Client: A tyrosine on a β-strand marks the site on my target, the molybdopterin synthase sulfur carrier subunit from Cellulomonas. My binder is a nanobody.

The target sequence is: MTATMLLPAVLAGRAGGARTLHVTGATIAEVLEHVGAEHADLVEVIRGREGLSRYVNVYVNEVDVRGSGGLDTPVAAGDEIAVIPAVAGG

The starting design is: DVQLVESGGGLVQPGGSLRLSCAASGFTESFSFDGWFRQAPGKEREFIGAILIENGKTYYAVSEKGRFTISRDNSKNTLYLQMNSLRPEDTAVYYCAAEAVKSRSPSDFEFEEYWGQGTLVTVSS

The two are predicted to dock like this:
Amino acid sequence: MTATMLLPAVLAGRAGGARTLHVTGATIAEVLEHVGAEHADLVEVIRGREGLSRYVNVYVNEVDVRGSGGLDTPVAAGDEIAVIPAVAGG
Amino acid sequence: DVQLVESGGGLVQPGGSLRLSCAASGFTESFSFDGWFRQAPGKEREFIGAILIENGKTYYAVSEKGRFTISRDNSKNTLYLQMNSLRPEDTAVYYCAAEAVKSRSPSDFEFEEYWGQGTLVTVSS
């Protein structure tokens, strides 16, 4: 069973228009690696060389991963991963 | 036309509370995140939190320490921000934002972001 990644509209265009992706991986880092194989432009907004972008927040089951393991946060089947802009740009 | 109108801002003493409202009109059956942001003088606009309409779950900025609560009344198409234990550093213009589906097809979705004009909250003794 896979996990679900929920995307706001501002990011959906980087995922072929999808608001929901079915994703795999044991951690957020693995999930982003697997997602990046099809949607590199999306993953570039979510993370950089030094970790998660300051311009998004990533949640696993409503818990901000920065308050837990960051990229090492475990992901299990049926989890929800929400990606939400942290700083709105003009 | 989609419109977002914030209200409830004003002058409040430290330790006080305010409830902000964001009334939305002109939306179709869109599926989006609705959220609150604020901008203090001389600072970047800062995310406070959001609610996903589809599942009703709320997502707060990691810096938020439980003083603010987001809720939504879907029957009134209104987003709320309950602010408690207010401090002078909470002084800012508060904005709501929403995303609406512009068009829909199996392979092509277009979305627009909408912002209110803001409501000023001043916390001063």
């Amino acid at each position: 069973m896979t996990a679900t990644m929920l995307l706001p509209a501002v990011l959906a265009g980087r995922a072929g228009g999808a608001r929901t992706l079915h994703v795999t991986g044991a951690t957020i880092a693995e999930v982003l690696e697997h997602v990046g194989a099809e949607h590199a432009d999306l993953v570039e907004v979510i993370r950089g060389r030094e970790g998660l972008s300051r311009y998004v927040n990533v949640y696993v089951n409503e818990v901000d991963v920065r308050g837990s393991g960051g990229l090492d946060t475990p992901v299990a089947a049926g989890d929800e991963i929400a990606v939400i802009p942290a700083v709105a740009g003009g | 036309d989609v419109q977002l109108v914030e209200s409830g801002g004003g002058l409040v003493q430290p330790g006080g509370s305010l409830r902000l409202s964001c009334a939305a009109s002109g939306f179709t059956e869109s599926f989006s995140f609705d959220g609150w942001f604020r901008q203090a003088p001389g600072k970047e606009r800062e995310f406070i939190g959001a609610i996903l309409i589809e599942n009703g779950k709320t997502y707060y900025a990691v810096s938020e320490k439980g003083r603010f609560t987001i809720s939504r009344d879907n029957s009134k198409n209104t987003l709320y921000l309950q602010m408690n234990s207010l401090r002078p550093e909470d002084t800012a213009v508060y904005y709501c934002a929403a995303e609406a589906v512009k068009s829909r097809s199996p392979s092509d979705f277009e979305f627009e972001e909408y912002w209110g004009q803001g409501t000023l909250v001043t916390v001063s003794s």

How do they meet?

Consultant: Every structure and binding effect I describe is a computed prediction, not a measurement. Numbering is sequential along each chain, with no antibody scheme. Your tyrosine is target Tyr59, and the binder has its own Tyr59, in CDR2, which rests against target Tyr59, Glu62, Ala82 and Ile84. Nearby, binder Lys57 forms salt bridges with target Glu62 and Glu80. CDR3 meets target Ala9, while framework residues Phe37 and Trp115 touch Ala88 in the target's tail.

Client: Describe how the Glu99Val variant binds compared with the start, our baseline.

Consultant: It is predicted to bind about as well, so the baseline stays. In CDR3, Glu99 touches target Ala9 and hydrogen-bonds to its backbone. Valine cannot make that bond and, in a shifted pose, meets target Val87. Binder Ser32 takes over the Ala9 contacts and binder Leu52 reaches target Pro8, which may offset the loss.

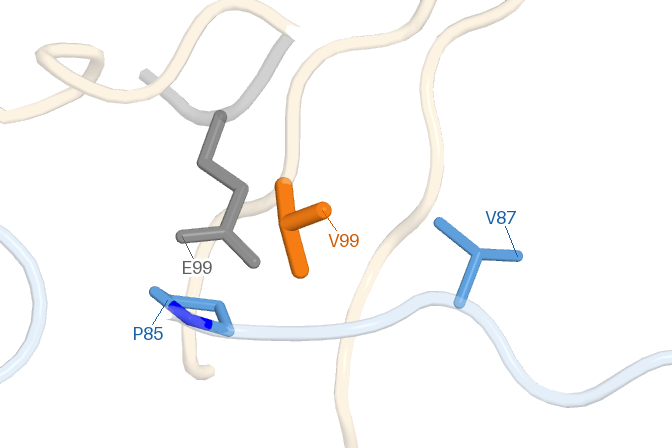
Glu99Val near target Pro85 and Val87, with the old side chain gray, the new one orange and target residues blue. Throughout, dashed lines are the polar contacts of just the one model drawn; only those that persist from model to model count as bonds in the text.

Client: Tell me whether Tyr59Arg compromises binding or not.

Consultant: Yes, predicted binding is severely compromised. The binder's tyrosine spans target Tyr59, Glu62, Ala82 and Ile84, whereas the arginine variant has no reliable pose. Despite the nearby glutamate, a flexible, charged chain probably replaces a ring poorly on this largely nonpolar patch.

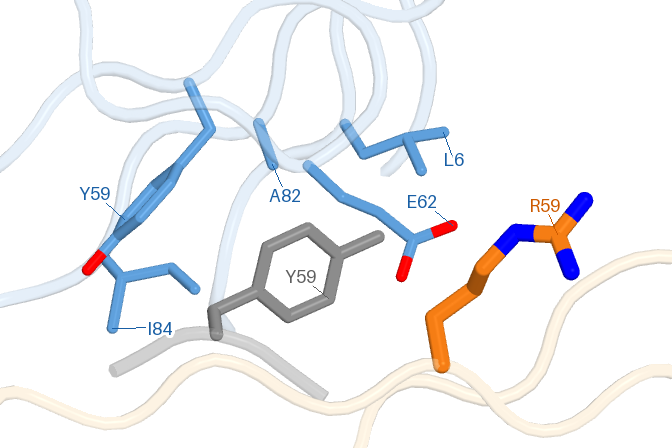
Tyr59Arg with target Tyr59, Glu62, Ala82 and Ile84.

Client: Does Tyr59Leu help or hurt?

Consultant: It hurts badly in the prediction. The ring that lies across the target's strands is gone, and no trustworthy placement emerges. Leucine is hydrophobic, so nonpolar character alone seems insufficient.

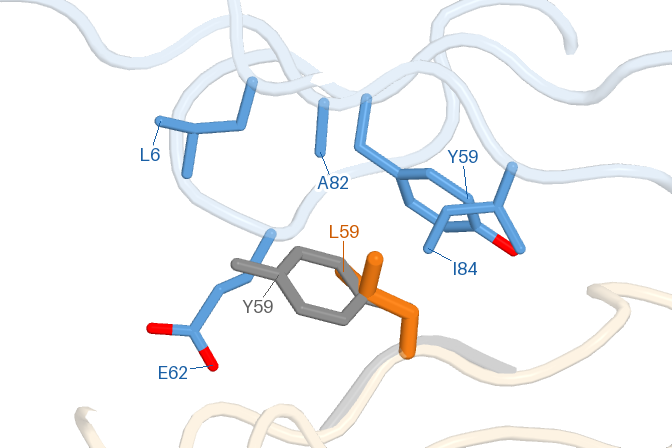
Tyr59Leu beside target Leu6, Tyr59, Ala82 and Ile84.

Client: Would Tyr59Thr bind more weakly than the baseline, or more strongly?

Consultant: Far more weakly, by prediction. The pose is too uncertain to assign new contacts. Threonine keeps a hydroxyl but is presumably too short to cover the surface from target Tyr59 to Ile84.

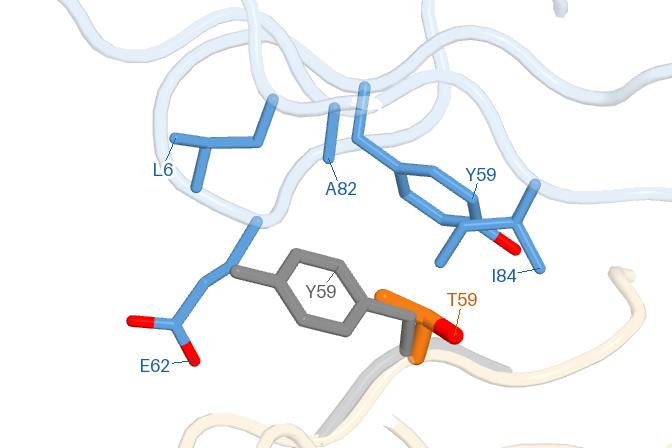
Tyr59Thr with target Tyr59, Glu62 and Ile84.

Client: Would you expect Phe111Met to help the binder engage the target?

Consultant: No, predicted engagement seems unaffected, and the substitution is not kept. Phe111 in CDR3 leans on target Ala9; methionine touches both Ala9 and Val10. In this pose, that small helical patch appears to accept either hydrophobic side chain.

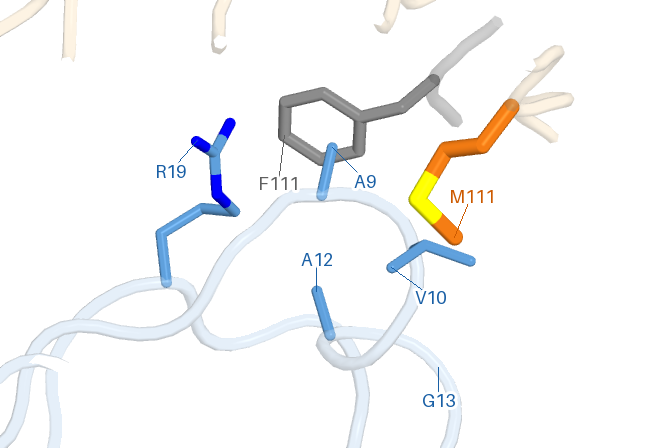
Phe111Met near target Ala9 and Val10.

Client: Does the Ala50Tyr variant enhance binding?

Consultant: No, it reduces predicted binding. Ala50 in CDR2 only grazes target Ile84, and with tyrosine the binder cannot be placed with confidence. My inference is that a large ring lacks room there.

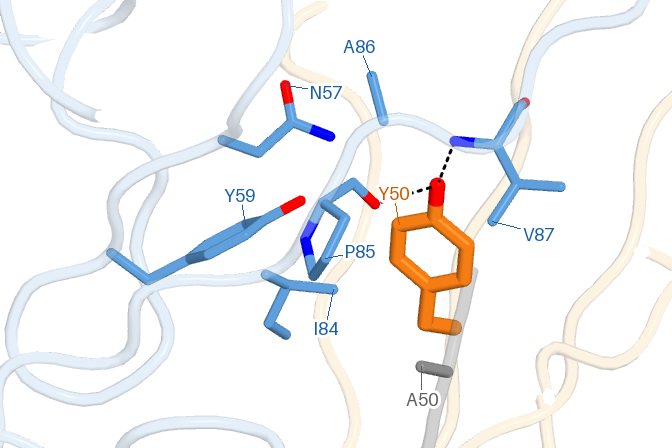
Ala50Tyr with target Asn57, Tyr59, Ile84 and Pro85.

Client: How does the Tyr59Pro variant compare with the baseline?

Consultant: It is expected to bind much more weakly. Proline removes the ring that contacts target Tyr59, Ala82 and Ile84, and no dependable pose remains. It might also disturb the backbone next door, where binder Tyr60 hydrogen-bonds to target Tyr59.

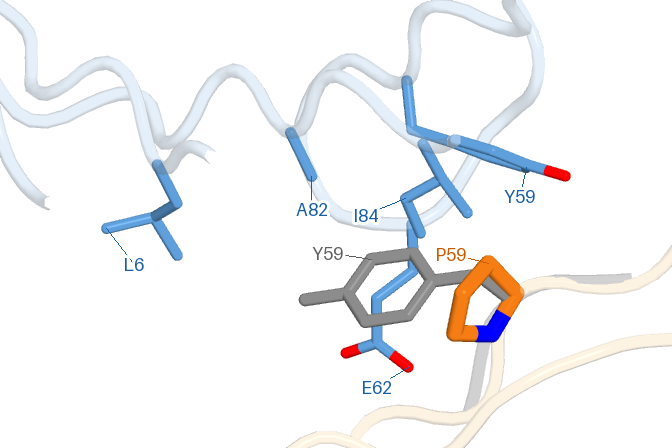
Tyr59Pro beside target Tyr59, Glu62, Ala82 and Ile84.

Client: Tell me whether or not Lys57Tyr compromises binding.

Consultant: Yes, heavily, according to the prediction. The binder's lysine pairs with target Glu62 and Glu80, while the tyrosine variant finds no convincing pose. Losing the positive charge beside two carboxylates is a likely cause, and the ring's bulk may add to it.

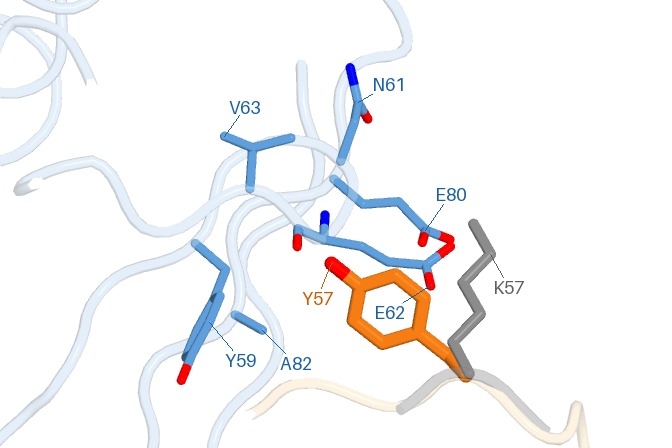
Lys57Tyr with target Glu62 and Glu80.

Client: Does Glu112Tyr help or hurt?

Consultant: It helps greatly in the prediction and becomes the baseline. Glu112 in CDR3 has no consistent partner. Tyrosine lies against target Pro85 and hydrogen-bonds to its backbone. Aromatic rings pack well with proline, and tyrosine can donate a hydrogen bond where a carboxylate cannot, which plausibly explains the fit.

The pose also shifts. Binder Phe111 reaches Pro85 too, binder Phe31 touches target Arg19, and binder Glu99 forms a salt bridge with that arginine. Binder Lys57 gives up its salt bridge to target Glu62. The gain may reflect this whole rearrangement.

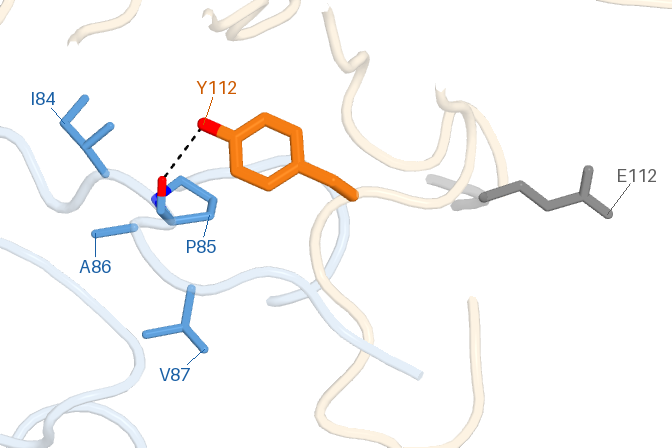
Glu112Tyr with target Ile84, Pro85, Ala86 and Val87.

Client: Would Lys57Gln bind more weakly than this baseline, or more strongly?

Consultant: More weakly, the prediction says. Binder Lys57 still touches target Glu62 and pairs with Glu80. Neutral glutamine merely brushes those two and target Leu6, and the contacts of binder Phe31 and Glu99 with target Arg19 disappear. Polarity apparently cannot stand in for charge.

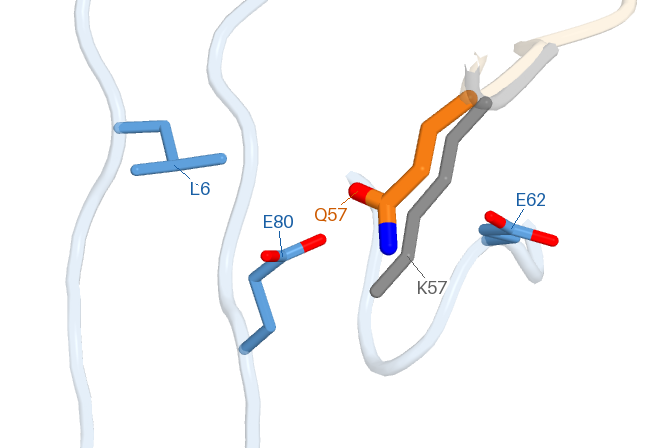
Lys57Gln near target Leu6, Glu62 and Glu80.

Client: Would you expect Lys57Ala to help engagement?

Consultant: No, it is expected to hinder it. Alanine keeps contact with target Glu62 but cannot form the salt bridge to Glu80. Tyrosine, glutamine and alanine all remove the charge and all fare worse, which points to that ion pair.

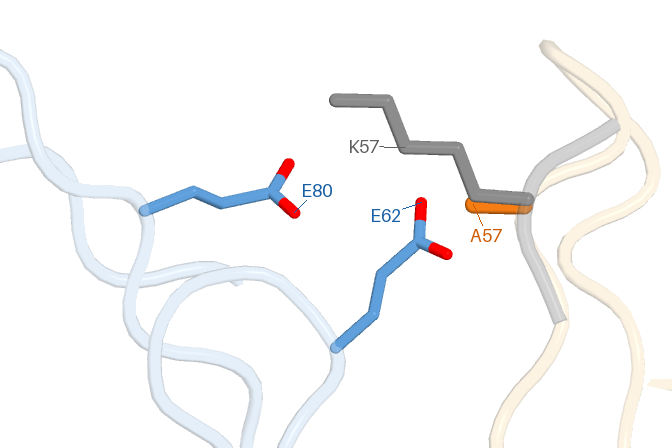
Lys57Ala beside target Glu62 and Glu80.

Client: Does Tyr59Leu enhance binding with Tyr112 in place?

Consultant: No, it sharply reduces predicted binding. Here binder Tyr59 adds a hydrogen bond with target Glu80 to its earlier packing, and leucine again leaves the pose unresolved. The contact at target Pro85 evidently cannot make up for losing this ring.

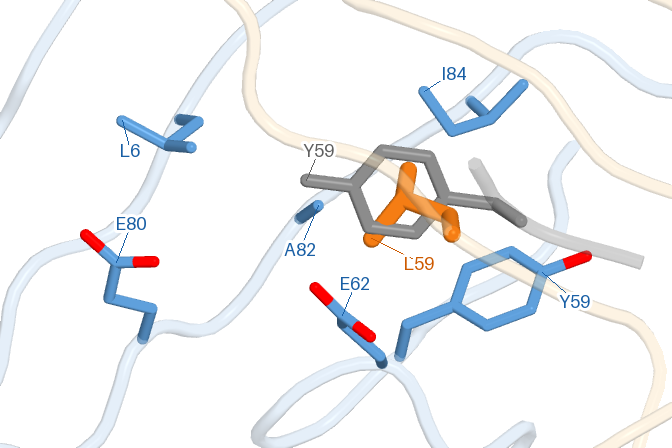
Tyr59Leu with target Tyr59, Glu62, Glu80 and Ile84.

Client: Describe how the Leu52Trp variant binds relative to the baseline.

Consultant: It is predicted to bind more tightly, and it is carried forward. Leu52 in CDR2 hardly reaches target Leu6, whereas tryptophan covers Leu6, Leu7, Pro8 and Ile84. The broad indole seems to fill a nonpolar surface that leucine leaves open.

Binder Ser32 also gains contact with target Pro8 and hydrogen bonds to Arg19 and the Ala9 backbone. In exchange, binder Phe31 and Glu99 release Arg19, and binder Phe33 leaves target Ile84.

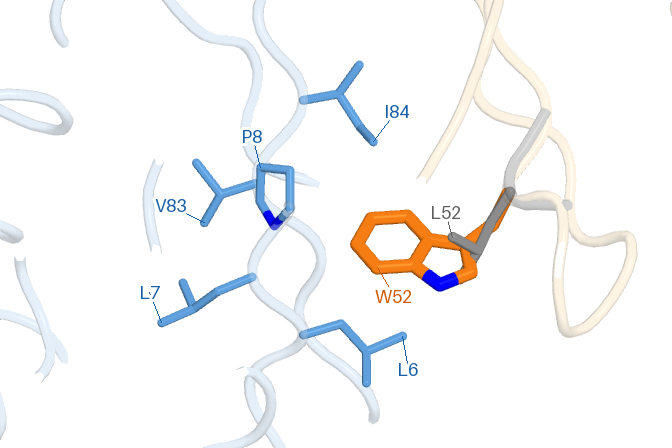
Leu52Trp with target Leu6, Leu7, Pro8 and Ile84.

Client: Tell me whether Ser105Asp compromises binding or not.

Consultant: No, predicted binding is intact, though no better, so serine stays. Ser105 in CDR3 only skims target Arg14, and aspartate makes no lasting contact. An opposite charge in the neighborhood does not guarantee a salt bridge.

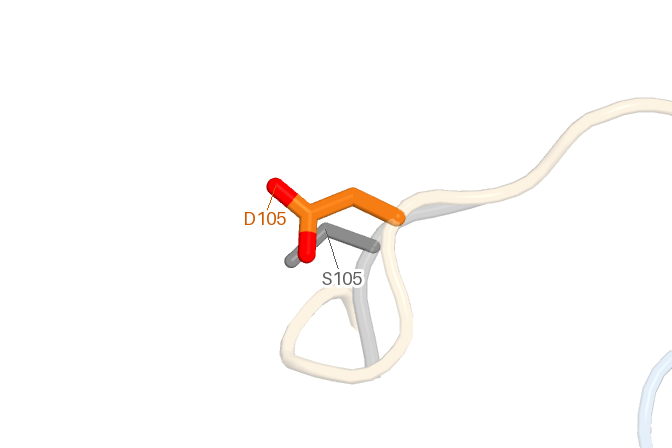
Ser105Asp, with no target residue close enough to be drawn.

Client: Does Trp52Tyr help or hurt?

Consultant: It hurts predicted binding. Of the tryptophan's contacts with target Leu6, Leu7, Pro8 and Ile84, tyrosine retains only Leu6. Taken with the leucine result, this suggests the position needs the reach of the double ring.

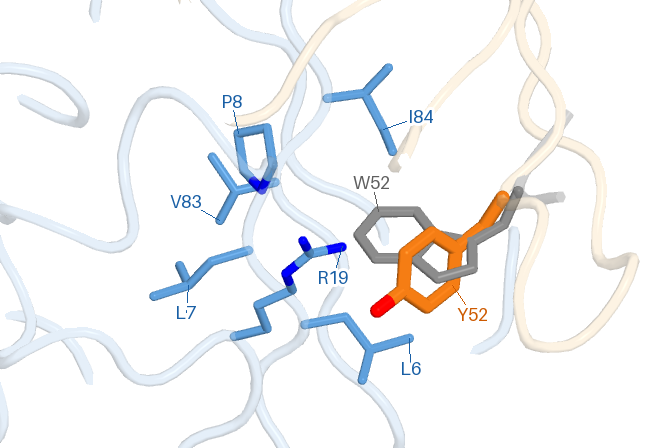
Trp52Tyr beside target Leu6, Leu7, Pro8 and Ile84.

Client: Would Tyr59His be weaker than the baseline, or stronger?

Consultant: Much weaker, as modelled. Histidine touches the same target residues as tyrosine, namely Tyr59, Glu62, Ala82 and Ile84, so its own contacts do not explain the drop. Elsewhere, binder Ser32 loses target Pro8 and Arg19, and binder Thr58 loses its backbone hydrogen bond to target Glu62. Perhaps the smaller, more polar ring seats the surrounding loops less well.

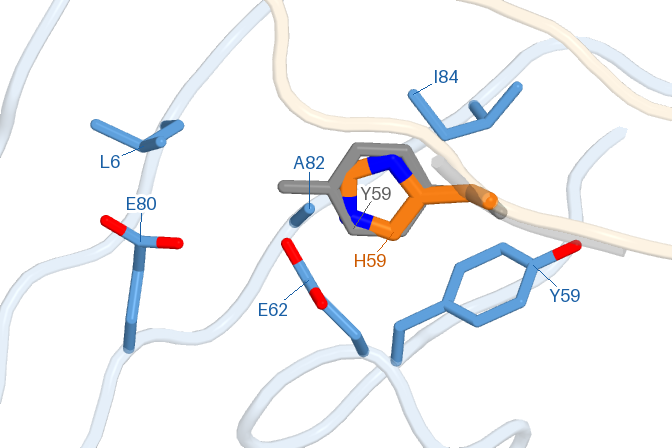
Tyr59His with target Tyr59, Glu62, Ala82 and Ile84.

Client: Would you expect Thr58Asn to help the binder engage?

Consultant: No, it is predicted to hinder engagement. Thr58 in CDR2 makes that backbone bond to target Glu62, which asparagine scarcely contacts. Binder Ser32 also loses its hold on target Pro8 and the Ala9 backbone. Threonine may act indirectly, its β-branched side chain favoring an extended backbone between Lys57 and Tyr59 of the binder.

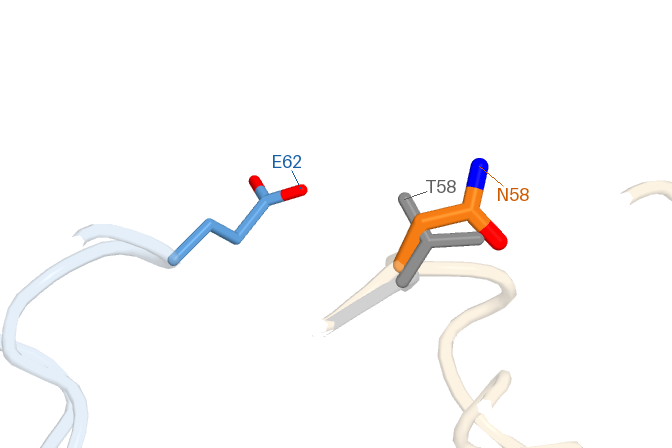
Thr58Asn near target Glu62.

Client: Does the Asp108Pro variant enhance binding?

Consultant: Yes, it enhances predicted binding and becomes the baseline. Asp108 in CDR3 has only a glancing contact with target Arg14, while proline sits against target Tyr55. Binder Pro106 gains target Val10, and binder Phe109 replaces Glu110 against target Gly89. Proline may both suit the aromatic face and restrain the loop in a useful shape.

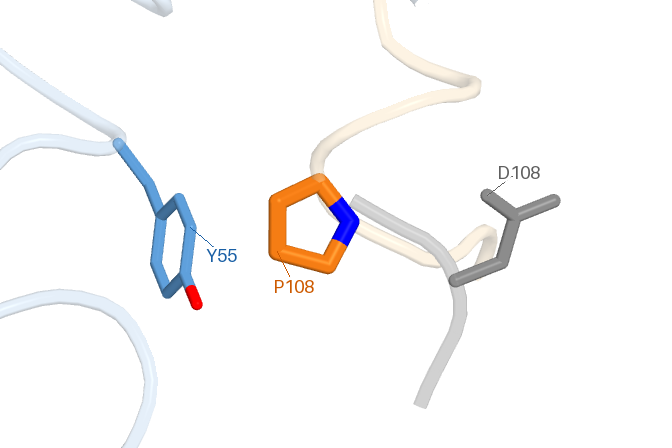
Asp108Pro with target Tyr55.

Client: Which design comes out best overall?

Consultant: The one carrying Leu52Trp + Asp108Pro + Glu112Tyr. It is predicted to bind far better than the start, with a confidently modelled interface.

Its sequence is: DVQLVESGGGLVQPGGSLRLSCAASGFTESFSFDGWFRQAPGKEREFIGAIWIENGKTYYAVSEKGRFTISRDNSKNTLYLQMNSLRPEDTAVYYCAAEAVKSRSPSPFEFYEYWGQGTLVTVSS

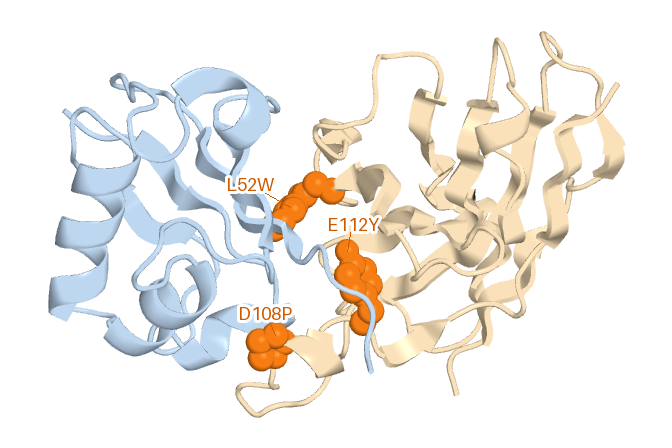
The whole final complex, with the target pale blue, the binder pale orange and side chains that differ from the start as orange spheres.

Client: What does this target want from a binder?

Consultant: The predictions favor a CDR2 fitted to the target's strands and adjoining loops. That means tyrosine at binder position 59 over target Tyr59, Ala82 and Ile84, a positive lysine at 57 for target Glu80, and threonine between them. Tryptophan at 52 extends the nonpolar cover across target Leu6 to Pro8.

In CDR3, they favor tyrosine at 112 against target Pro85 and proline at 108 against target Tyr55, each pairing an aromatic ring with a proline. Framework residues Phe37, Phe47 and Trp115 line the target's tail from Ala86 to Ala88, though no variant tests them.

They argue against replacing binder Tyr59, even with histidine or leucine, and against neutralizing position 57, shrinking 52, or putting asparagine at 58 or a bulky ring at 50. Binder positions 99, 105 and 111 look more forgiving, each on the evidence of a single substitution.